User: The target is a phosphoglycerate mutase family protein from Alphaproteobacteria, with this sequence: MVIPLLSHPFLFLRHGQTAANAANRIGGTTDDPLDRTGLAQAEAAARLLADRPLGAIWHSPLVRARQTALAVARVTGAPMRSLPGLAERNWGVWEGQDRAVLIREATPPGGEGPEAFRARIRAALAEITAPFPVLIVAHSGTARELHAVLTDVPFRRLGNAEAVEWRQDRDCHWICTKLSPDR
The binder is a nanobody that starts as: QVQLQESGGGLVQAGGSLRLSCAASGNTDDIYLMGWYRQAPGKERELVAGIFGDGSTRYADSVKGRFTISRDNAKNTVYLQMNSLKPEDTAVYYCAVRRLGTARGGGRKPYWGQGTQVTVSS

Here is the predicted structure of the unmutated complex.
């Protein structure tokens, strides 16, 4: 399998907050928009990334990811590309419920199991093409799967609108670095 | 689940050339990076050269212009052409491959070959 993304450093940005996030409810493929806090978070992420030369912004088709990507596109001028395969894991009948019911290793009725979700994300990564470098705007589940593709380091859940850089070191180990404003 | 067969090492005089090869067999479908590392006595193992699925390459600064990595996809084989060899290139050379993570596991540690000795005499 050829995945051109993996020969380049790239950025990943989790979408801003939604009402479901604020209520600690499972979002999945339910297409909630950013709430007021999420919009402010997206604008802050856009300012953080404003000076980054981006060839393109690839984003999940879900509205919360698209809105977040749009904030970055407005300040960077980079073209946006919607990629259906970057959508959050379909949690089926668990969507809308409290996150306490979530079992990552199980297949929720009407949803995706862990293997199907991983396969979908892998296929999506292979669709990302030049021009590089790219920003990927997607979800917590997408971030977890991308992390699992690249490294054995334990996954750390990203906050809403948190941006990270993925880059290989001199020995081609993948390193994930949280992006923060300089003080 | 990946087995690596290295060949091509040996003794050569400074200024000479060697060509290493490494054939990958077994579960090779998800290999995204193939490459060569080396370890000299008393030193840490370092990347020498790598080649990605899209054909893009990486080289250690110390070998740029002298070494060339290439791949035969049909044979799952990577080659390292080493020209203008120096005594400093003396090391055990290890083939390595990196696979994409699976649904059962996390990310990927490299799969390593057993190593082949390259000795460059003055």
């Amino acid at each position: 399998m050829v995945i051109p993304l993996l020969s380049h450093p790239f950025l990943f940005l989790r979408h801003g907050q939604t009402a479901a996030n604020a209520a600690n409810r499972i979002g999945g493929t339910t297409d909630d928009p950013l709430d007021r806090t999420g919009l402010a978070q997206a604008e802050a992420a856009a300012r953080l990334l404003a000076d980054r030369p981006l060839g393109a912004i690839w984003h999940s088709p879900l509205v919360r990811a698209r809105q977040t990507a749009l904030a970055v596109a407005r300040v960077t001028g980079a073209p946006m590309r919607s990629l259906p395969g970057l959508a959050e894991r379909n949690w089926g009948v668990w969507e809308g419920q409290d996150r306490a019911v979530l079992i990552r290793e199980a297949t929720p009725p009407g949803g995706e199991g862990p293997e199907a979700f991983r396969a979908r994300i892998r296929a999506a990564l292979a669709e990302i093409t030049a021009p590089f470098p790219v920003l990927i705007v997607a979800h917590s589940g997408t971030a977890r799967e991308l992390h699992a593709v690249l490294t054995d380091v334990p996954f750390r859940r990203l906050g809403n609108a948190e941006a990270v850089e993925w880059r290989q070191d001199r020995d081609c180990h993948w390193i994930c670095t949280k992006l923060s404003p300089d003080r | 689940q990946v087995q690596l067969q290295e060949s091509g090492g040996g003794l050569v005089q400074a200024g000479g050339s060697l060509r290493l090869s490494c054939a990958a067999s077994g579960n090779t479908d998800d290999i995204y990076l193939m490459g060569w590392y080396r370890q000299a006595p008393g030193k840490e193992r370092e990347l020498v050269a790598g080649i990605f699925g899209d054909g893009s390459t990486r080289y250690a600064d110390s070998v740029k212009g002298r070494f060339t990595i290439s791949r035969d996809n049909a044979k799952n084989t990577v080659y390292l052409q080493m020209n203008s060899l120096k005594p400093e290139d003396t090391a055990v050379y290890y083939c390595a491959v990196r696979r994409l993570g699976t649904a059962r596991g996390g990310g990927r540690k490299p799969y390593w070959g057993q190593g082949t000795q390259v000795t460059v005499s003055s």
All the structures and binding outcomes discussed here are computed estimates, and only experiments could confirm them. The first variant is Y32→I, in CDR1. What does Y32 do, and how does the substitution fare?

Reply: Y32 lies against the target's L6 and hydrogen-bonds to its W174. With isoleucine, predicted binding is greatly reduced, and the model no longer places the binder dependably, so there are no new contacts to read. A likely reason is that isoleucine is greasy but has no hydroxyl or aromatic ring, so it cannot replace the bond to W174. The starting design remains the best so far.

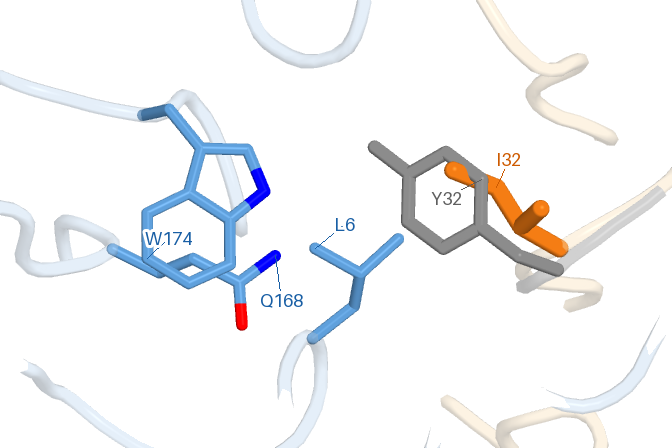
Y32→I, with the old side chain in gray, the new one in orange and the target's L6, Q168 and W174 in blue. Each close-up shows one of several predicted models, with close polar atoms joined by dashes; the text counts only contacts that most of the models share.

User: Next is F52→W, in CDR2. F52 rests on the target's L6, S7 and Q168. What happens with the larger aromatic?

Reply: This variant ranks higher and becomes the best design so far. W52 still covers S7 and Q168, and it reaches C172 as well. Its side chain also hydrogen-bonds to Q168 and to the backbone of L6. Tryptophan probably helps because it keeps a broad aromatic surface and adds an N–H that phenylalanine lacks. Nearby, the binder's R58 moves its hydrogen bond from the backbone of S7 to that of D169, while G101 loses a backbone bond to R122.

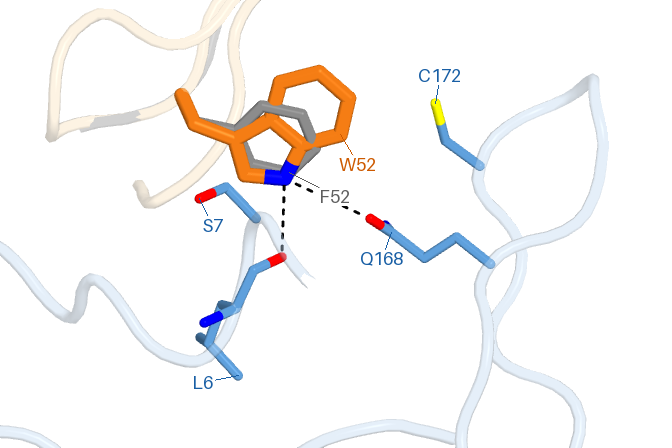
F52→W beside the target's L6, S7, Q168 and C172.

User: On that design, two substitutions come together: G53→S in CDR2 and P110→N in CDR3. What were the old residues doing?

Reply: Very little: G53 only grazes the target's V2, and P110 has no steady contact with the target. The pair is predicted to improve binding, and it is carried forward as the new best. S53 now hydrogen-bonds through its side chain to the backbone of I3, which glycine, having no side chain, could not do. N110 still has no steady contact. Elsewhere, the binder's L100 gains L6 but gives up R122, A103 settles on A119, and G101 regains its backbone bond to R122. S53 is the more visible contributor, but the two substitutions were not tested apart, so the credit stays shared.

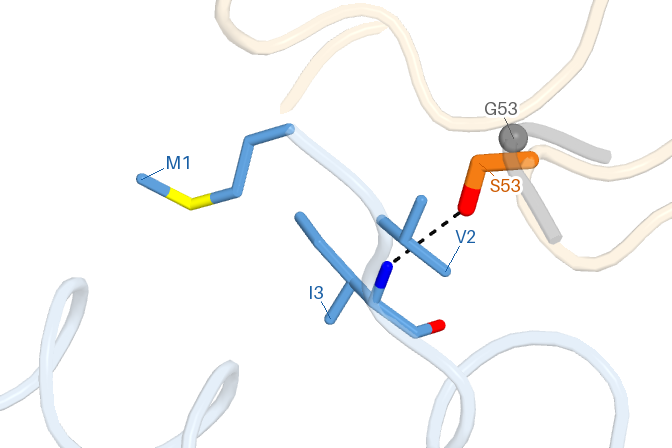
G53→S beside the target's M1, V2 and I3.

User: A103, in CDR3, now sits against the target's A119. What if it is trimmed, A103→G?

Reply: Predicted binding is about unchanged, so the best design so far stays. G103 has no steady contact of its own. Around it the contacts reshuffle: Y32 reaches I3 and R58 touches C172, while R98 loses its bond to the backbone of D171 and L100 leaves L6. The methyl group lost here is small, which may be why so little changes overall.

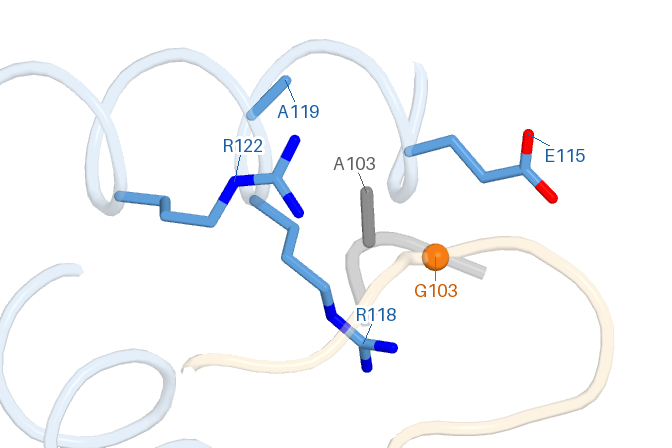
A103→G beside the target's E115, R118, A119 and R122.

User: Now R58→Y, in CDR2. The R58 side chain hydrogen-bonds to the backbone of the target's D169. Can tyrosine take over?

Reply: Apparently not. The variant ranks far lower, without a dependable placement of the binder, and the best design so far is kept. Tyrosine is polar at its tip but lacks arginine's positive charge, and that may matter beside the acidic D169.

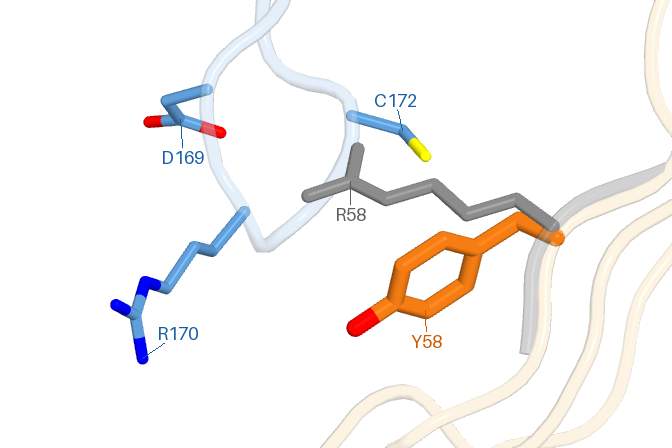
R58→Y laid onto the earlier design's pose, with the target's D169, R170 and C172.

User: The next variant pairs L33→Q, in CDR1, with A103→G again. L33 lies against the target's C172, and A103 against A119.

Reply: Predicted binding is again about the same, and the best design so far does not change. Q33 still rests on C172, and G103 this time makes a backbone hydrogen bond to R118. The framework's R45 gains a salt bridge with D171, while D29 loses a backbone bond to M1 and R104 loses its contact with E115. Glutamine is similar in reach to leucine, which may be how it keeps the C172 contact.

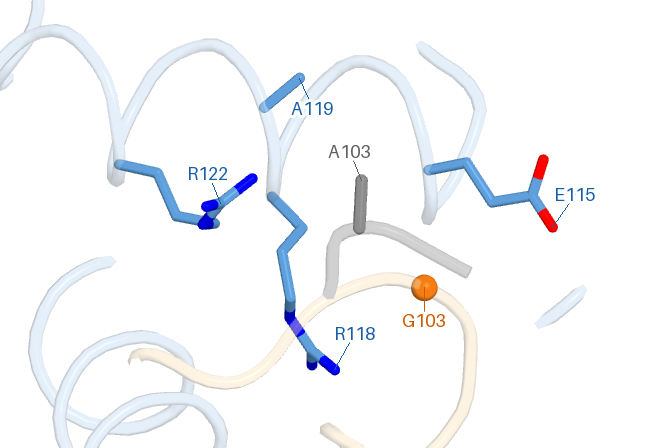
A103→G, from the pair with L33→Q, beside the target's E115, R118, A119 and R122.

User: A103→G returns once more, now with R58→K. Lysine keeps the positive charge at position 58. Is that enough?

Reply: Not fully: the modelled interaction gets weaker, and the best design so far stands. K58 keeps the hydrogen bond to the backbone of D169, and G103 bonds through its backbone to R118, but L100 loses L6. Since A103→G alone changes little, K58 is the likelier source of the drop, though the contacts listed for it don't explain why. Lysine does have fewer N–H groups to offer than arginine.

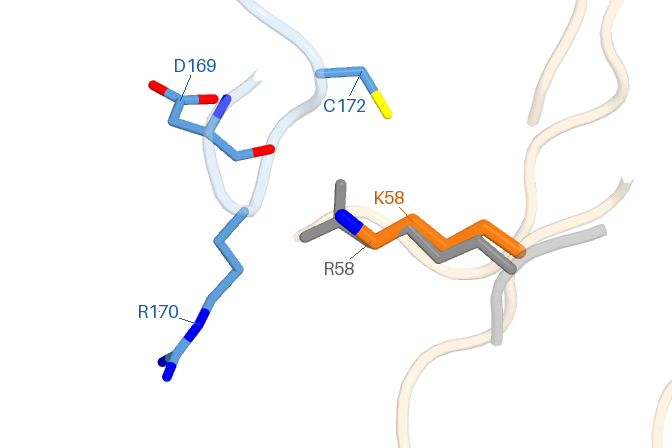
R58→K, from the pair with A103→G, beside the target's D169, R170 and C172.

User: And R58→F, which replaces that same bond to the backbone of D169 with a purely greasy ring?

Reply: It is predicted to impair binding severely, and again the binder has no reliable pose. The best design so far is unchanged. Phenylalanine has neither charge nor hydrogen-bonding groups in its side chain, so the bond to D169 cannot be remade.

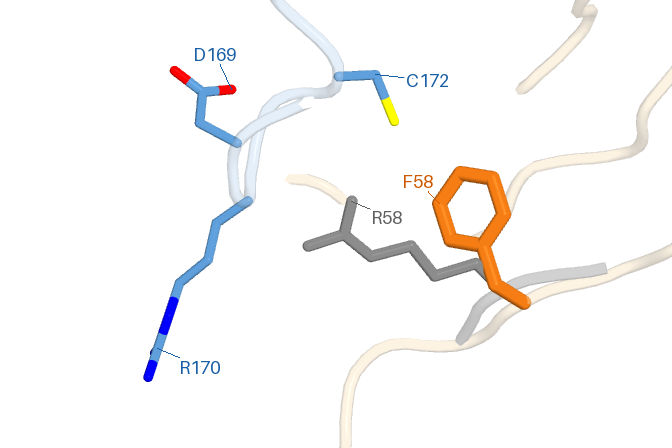
R58→F laid onto the earlier design's pose, with the target's D169, R170 and C172.

User: In CDR3, R98 hydrogen-bonds through its side chain to the backbone of the target's D171 and C172. What does R98→Y do?

Reply: It ranks far lower, and the model cannot settle on a placement. The best design so far remains. As at position 58, a neutral ring replaces a long, charged side chain that holds backbone positions, and this is a plausible cause.

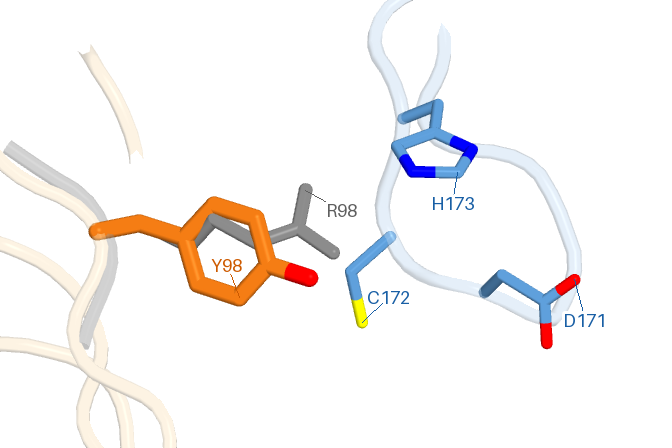
R98→Y laid onto the earlier design's pose, with the target's D171, C172 and H173.

User: Next, Y32→L comes with G101→K. Y32 touches the target's L6 and W174, while G101 makes backbone hydrogen bonds to R122 and V149.

Reply: Predicted binding drops by a wide margin, with no trustworthy pose, and the pair is set aside. Leucine, like the isoleucine tried earlier, cannot make the bond to W174. K101 would also bring a positive charge near R122. Either could contribute, and this variant cannot separate them.

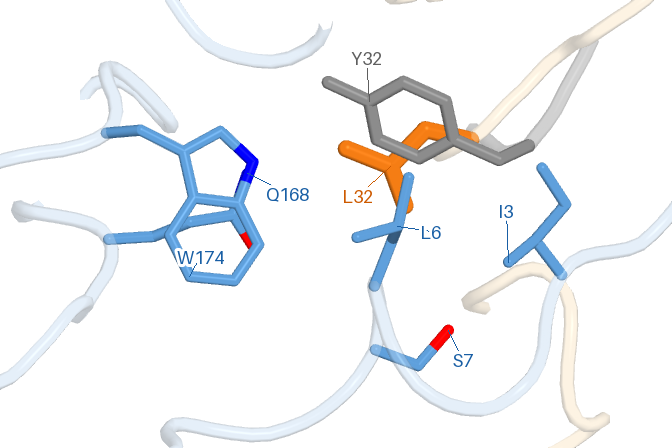
Y32→L, from the pair with G101→K, beside the target's I3, L6, S7, Q168 and W174.

User: D29, in CDR1, meets the target's M1 through a backbone-to-backbone hydrogen bond. Does D29→E disturb it?

Reply: No. The bond to M1 persists, and predicted binding is essentially unchanged, so the best design so far stays. Y37 also touches D171, and K109 bonds to the backbone of T151. Glutamate keeps the same charge, and the contact uses the binder's backbone, so a longer side chain probably matters little.

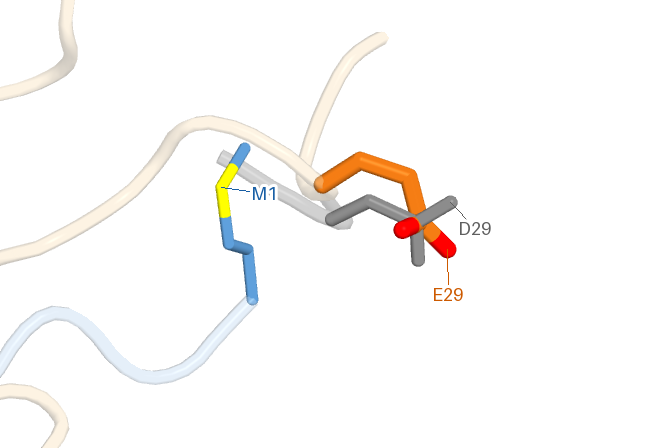
D29→E beside the target's M1.

User: What about D54→L, in CDR2? D54 rests against the target's P4 and hydrogen-bonds to S7.

Reply: The modelled interaction becomes far weaker, the pose is lost, and the best design so far is retained. Leucine could suit P4, but its side chain cannot hydrogen-bond to S7, which is the likely cost.

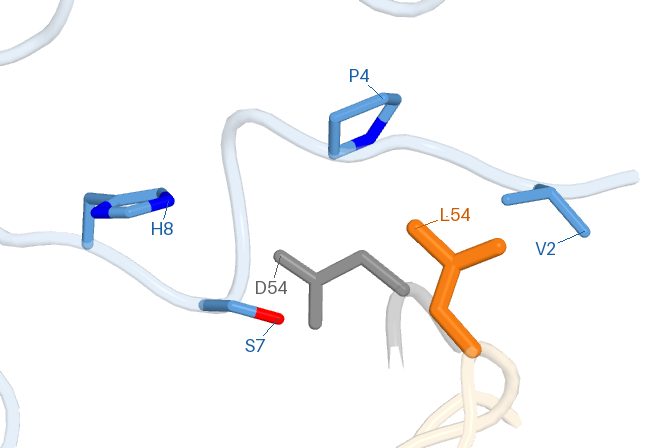
D54→L beside the target's V2, P4, S7 and H8.

User: Back to position 32, this time with a long, charged side chain: Y32→R. Could it keep the contacts with the target's L6 and W174?

Reply: The model gives no dependable sign of it. This variant also ranks far lower, and the best design so far holds. Arginine can hydrogen-bond, but it is not an aromatic ring and it brings a charge to the greasy L6.

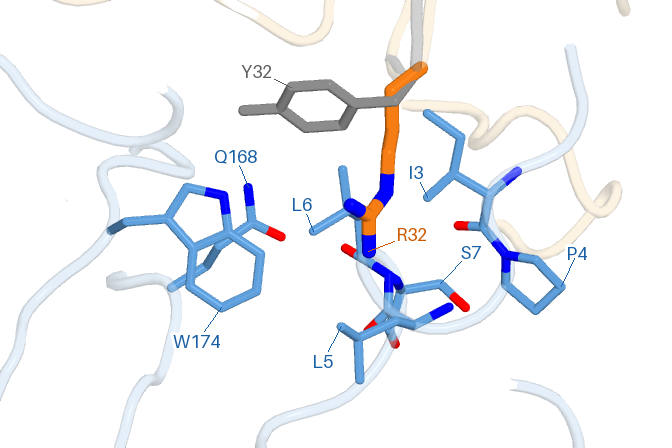
Y32→R laid onto the earlier design's pose, with the target's I3, P4, L5, L6, S7, Q168 and W174.

User: Two CDR3 glycines change together: G101→W and G106→Y. G101 has its backbone bonds to the target's R122 and V149, and G106 only grazes R118 and A148.

Reply: The pair ranks lower, so the best design so far stays. W101 lies against R122, but both backbone bonds are gone. Y106 makes only slight contact with A148 and D152. D30 also loses its salt bridge with R122, R98 its bond to D171 and L100 its contact with L6. Bulk at position 101 may push the loop out of place, though the two substitutions are not separated.

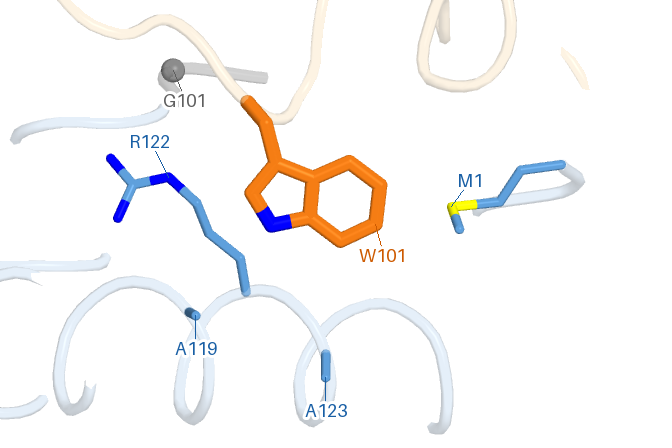
G101→W, from the pair with G106→Y, with the old binder laid onto the new pose and the target's M1, A119, R122 and A123.

User: D54→L reappears, now with A103→W. D54 has P4 and S7 on the target, and A103 has A119.

Reply: Predicted binding is again far worse, and nothing is carried forward. Here the binder does have a modelled pose: L54 sits on V2 and P4 without the bond to S7, and W103 hydrogen-bonds to E115. S53 loses its bond to I3, and L100 leaves L6. D54→L alone fares just as badly, so it could account for the fall, and the effect of W103 stays unknown.

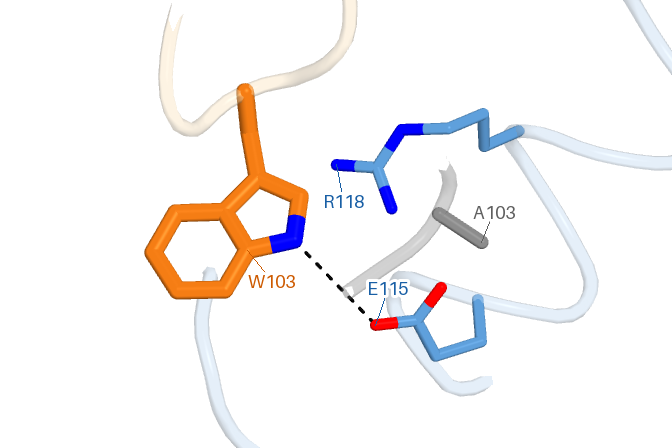
A103→W, from the pair with D54→L, with the old binder laid onto the new pose and the target's E115 and R118.

User: Now D30→N in CDR1 with T102→K in CDR3. D30 forms a salt bridge with the target's R122, and T102 lightly touches R118 and R122.

Reply: This pair is predicted to impair binding severely, and the best design so far is kept. N30 is neutral, so the salt bridge is gone, leaving a glancing contact with M1. K102 stays near R118 and R122, where its positive charge meets two more. Both changes are unfavorable on charge, but their shares cannot be told apart. R98 also loses D171, and L100 loses L6.

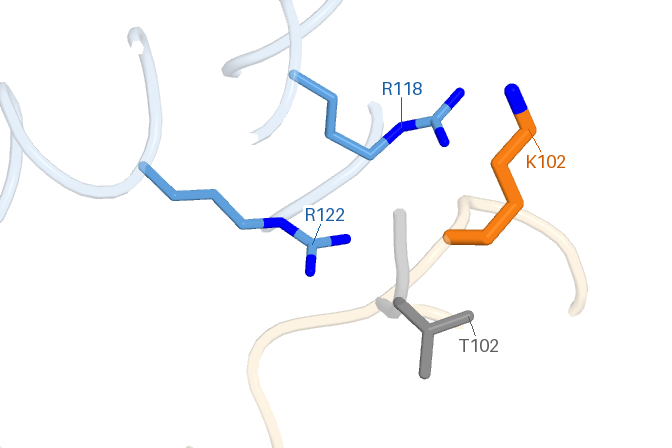
T102→K, from the pair with D30→N, with the old binder laid onto the new pose and the target's R118 and R122.

User: Finally S53→K, in CDR2. The S53 side chain hydrogen-bonds to the backbone of the target's I3. Does a longer reach help?

Reply: No, it ranks lower. K53 spreads over M1 and V2 but gives up the bond to I3, and D29 loses its backbone bond to M1. Extra surface contact apparently does not repay those losses.

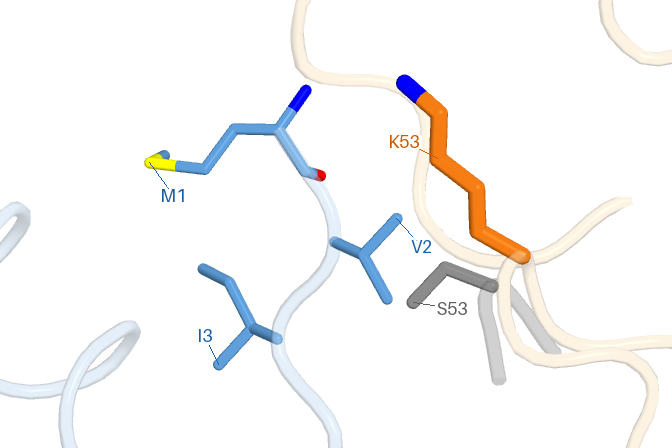
S53→K beside the target's M1, V2 and I3.

User: Which design ends up best, and what does this target want from a binder?

Reply: The best is the starting nanobody with F52→W, G53→S and P110→N, predicted to bind far better than the start: QVQLQESGGGLVQAGGSLRLSCAASGNTDDIYLMGWYRQAPGKERELVAGIWSDGSTRYADSVKGRFTISRDNAKNTVYLQMNSLKPEDTAVYYCAVRRLGTARGGGRKNYWGQGTQVTVSS

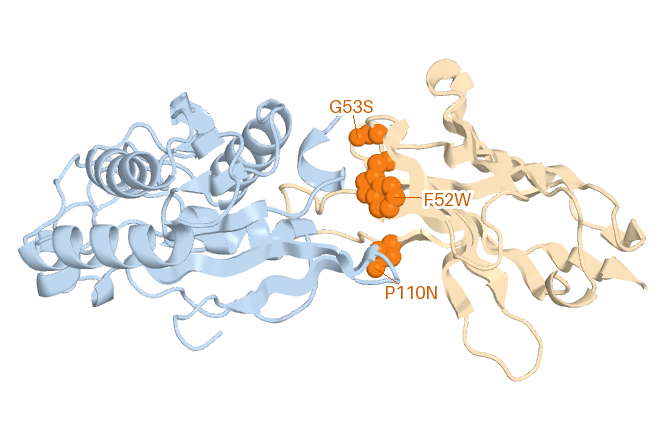
The whole final complex, with the target in pale blue, the binder in pale orange and the side chains that differ from the start as orange spheres.

The predictions favor an aromatic residue with a hydrogen-bonding group at position 32, where I and R each fail alone and L fails alongside G101→K. They favor a broad aromatic at 52, with W above F, to cover S7 and Q168 and bond to L6. Position 54 wants a small acid that can bond to S7, not a greasy side chain. Position 53 suits a small polar residue: S ranks above K, though its gain over G came together with P110→N.

Arginine looks best at 58 and 98, where it holds the target's backbone around D169 to C172. Aromatic replacements there fare very badly, and K58 appears to be a weaker substitute. Near R122, the predictions favor keeping the negative charge of D30 and avoiding added positive charge, although the evidence comes from paired substitutions. Glycine at 101 also looks worth keeping for its backbone bonds, with the same caution. There is more freedom at 29, where D and E rank alike, at 103, where A and G do, and probably at 33, where Q still rests on C172.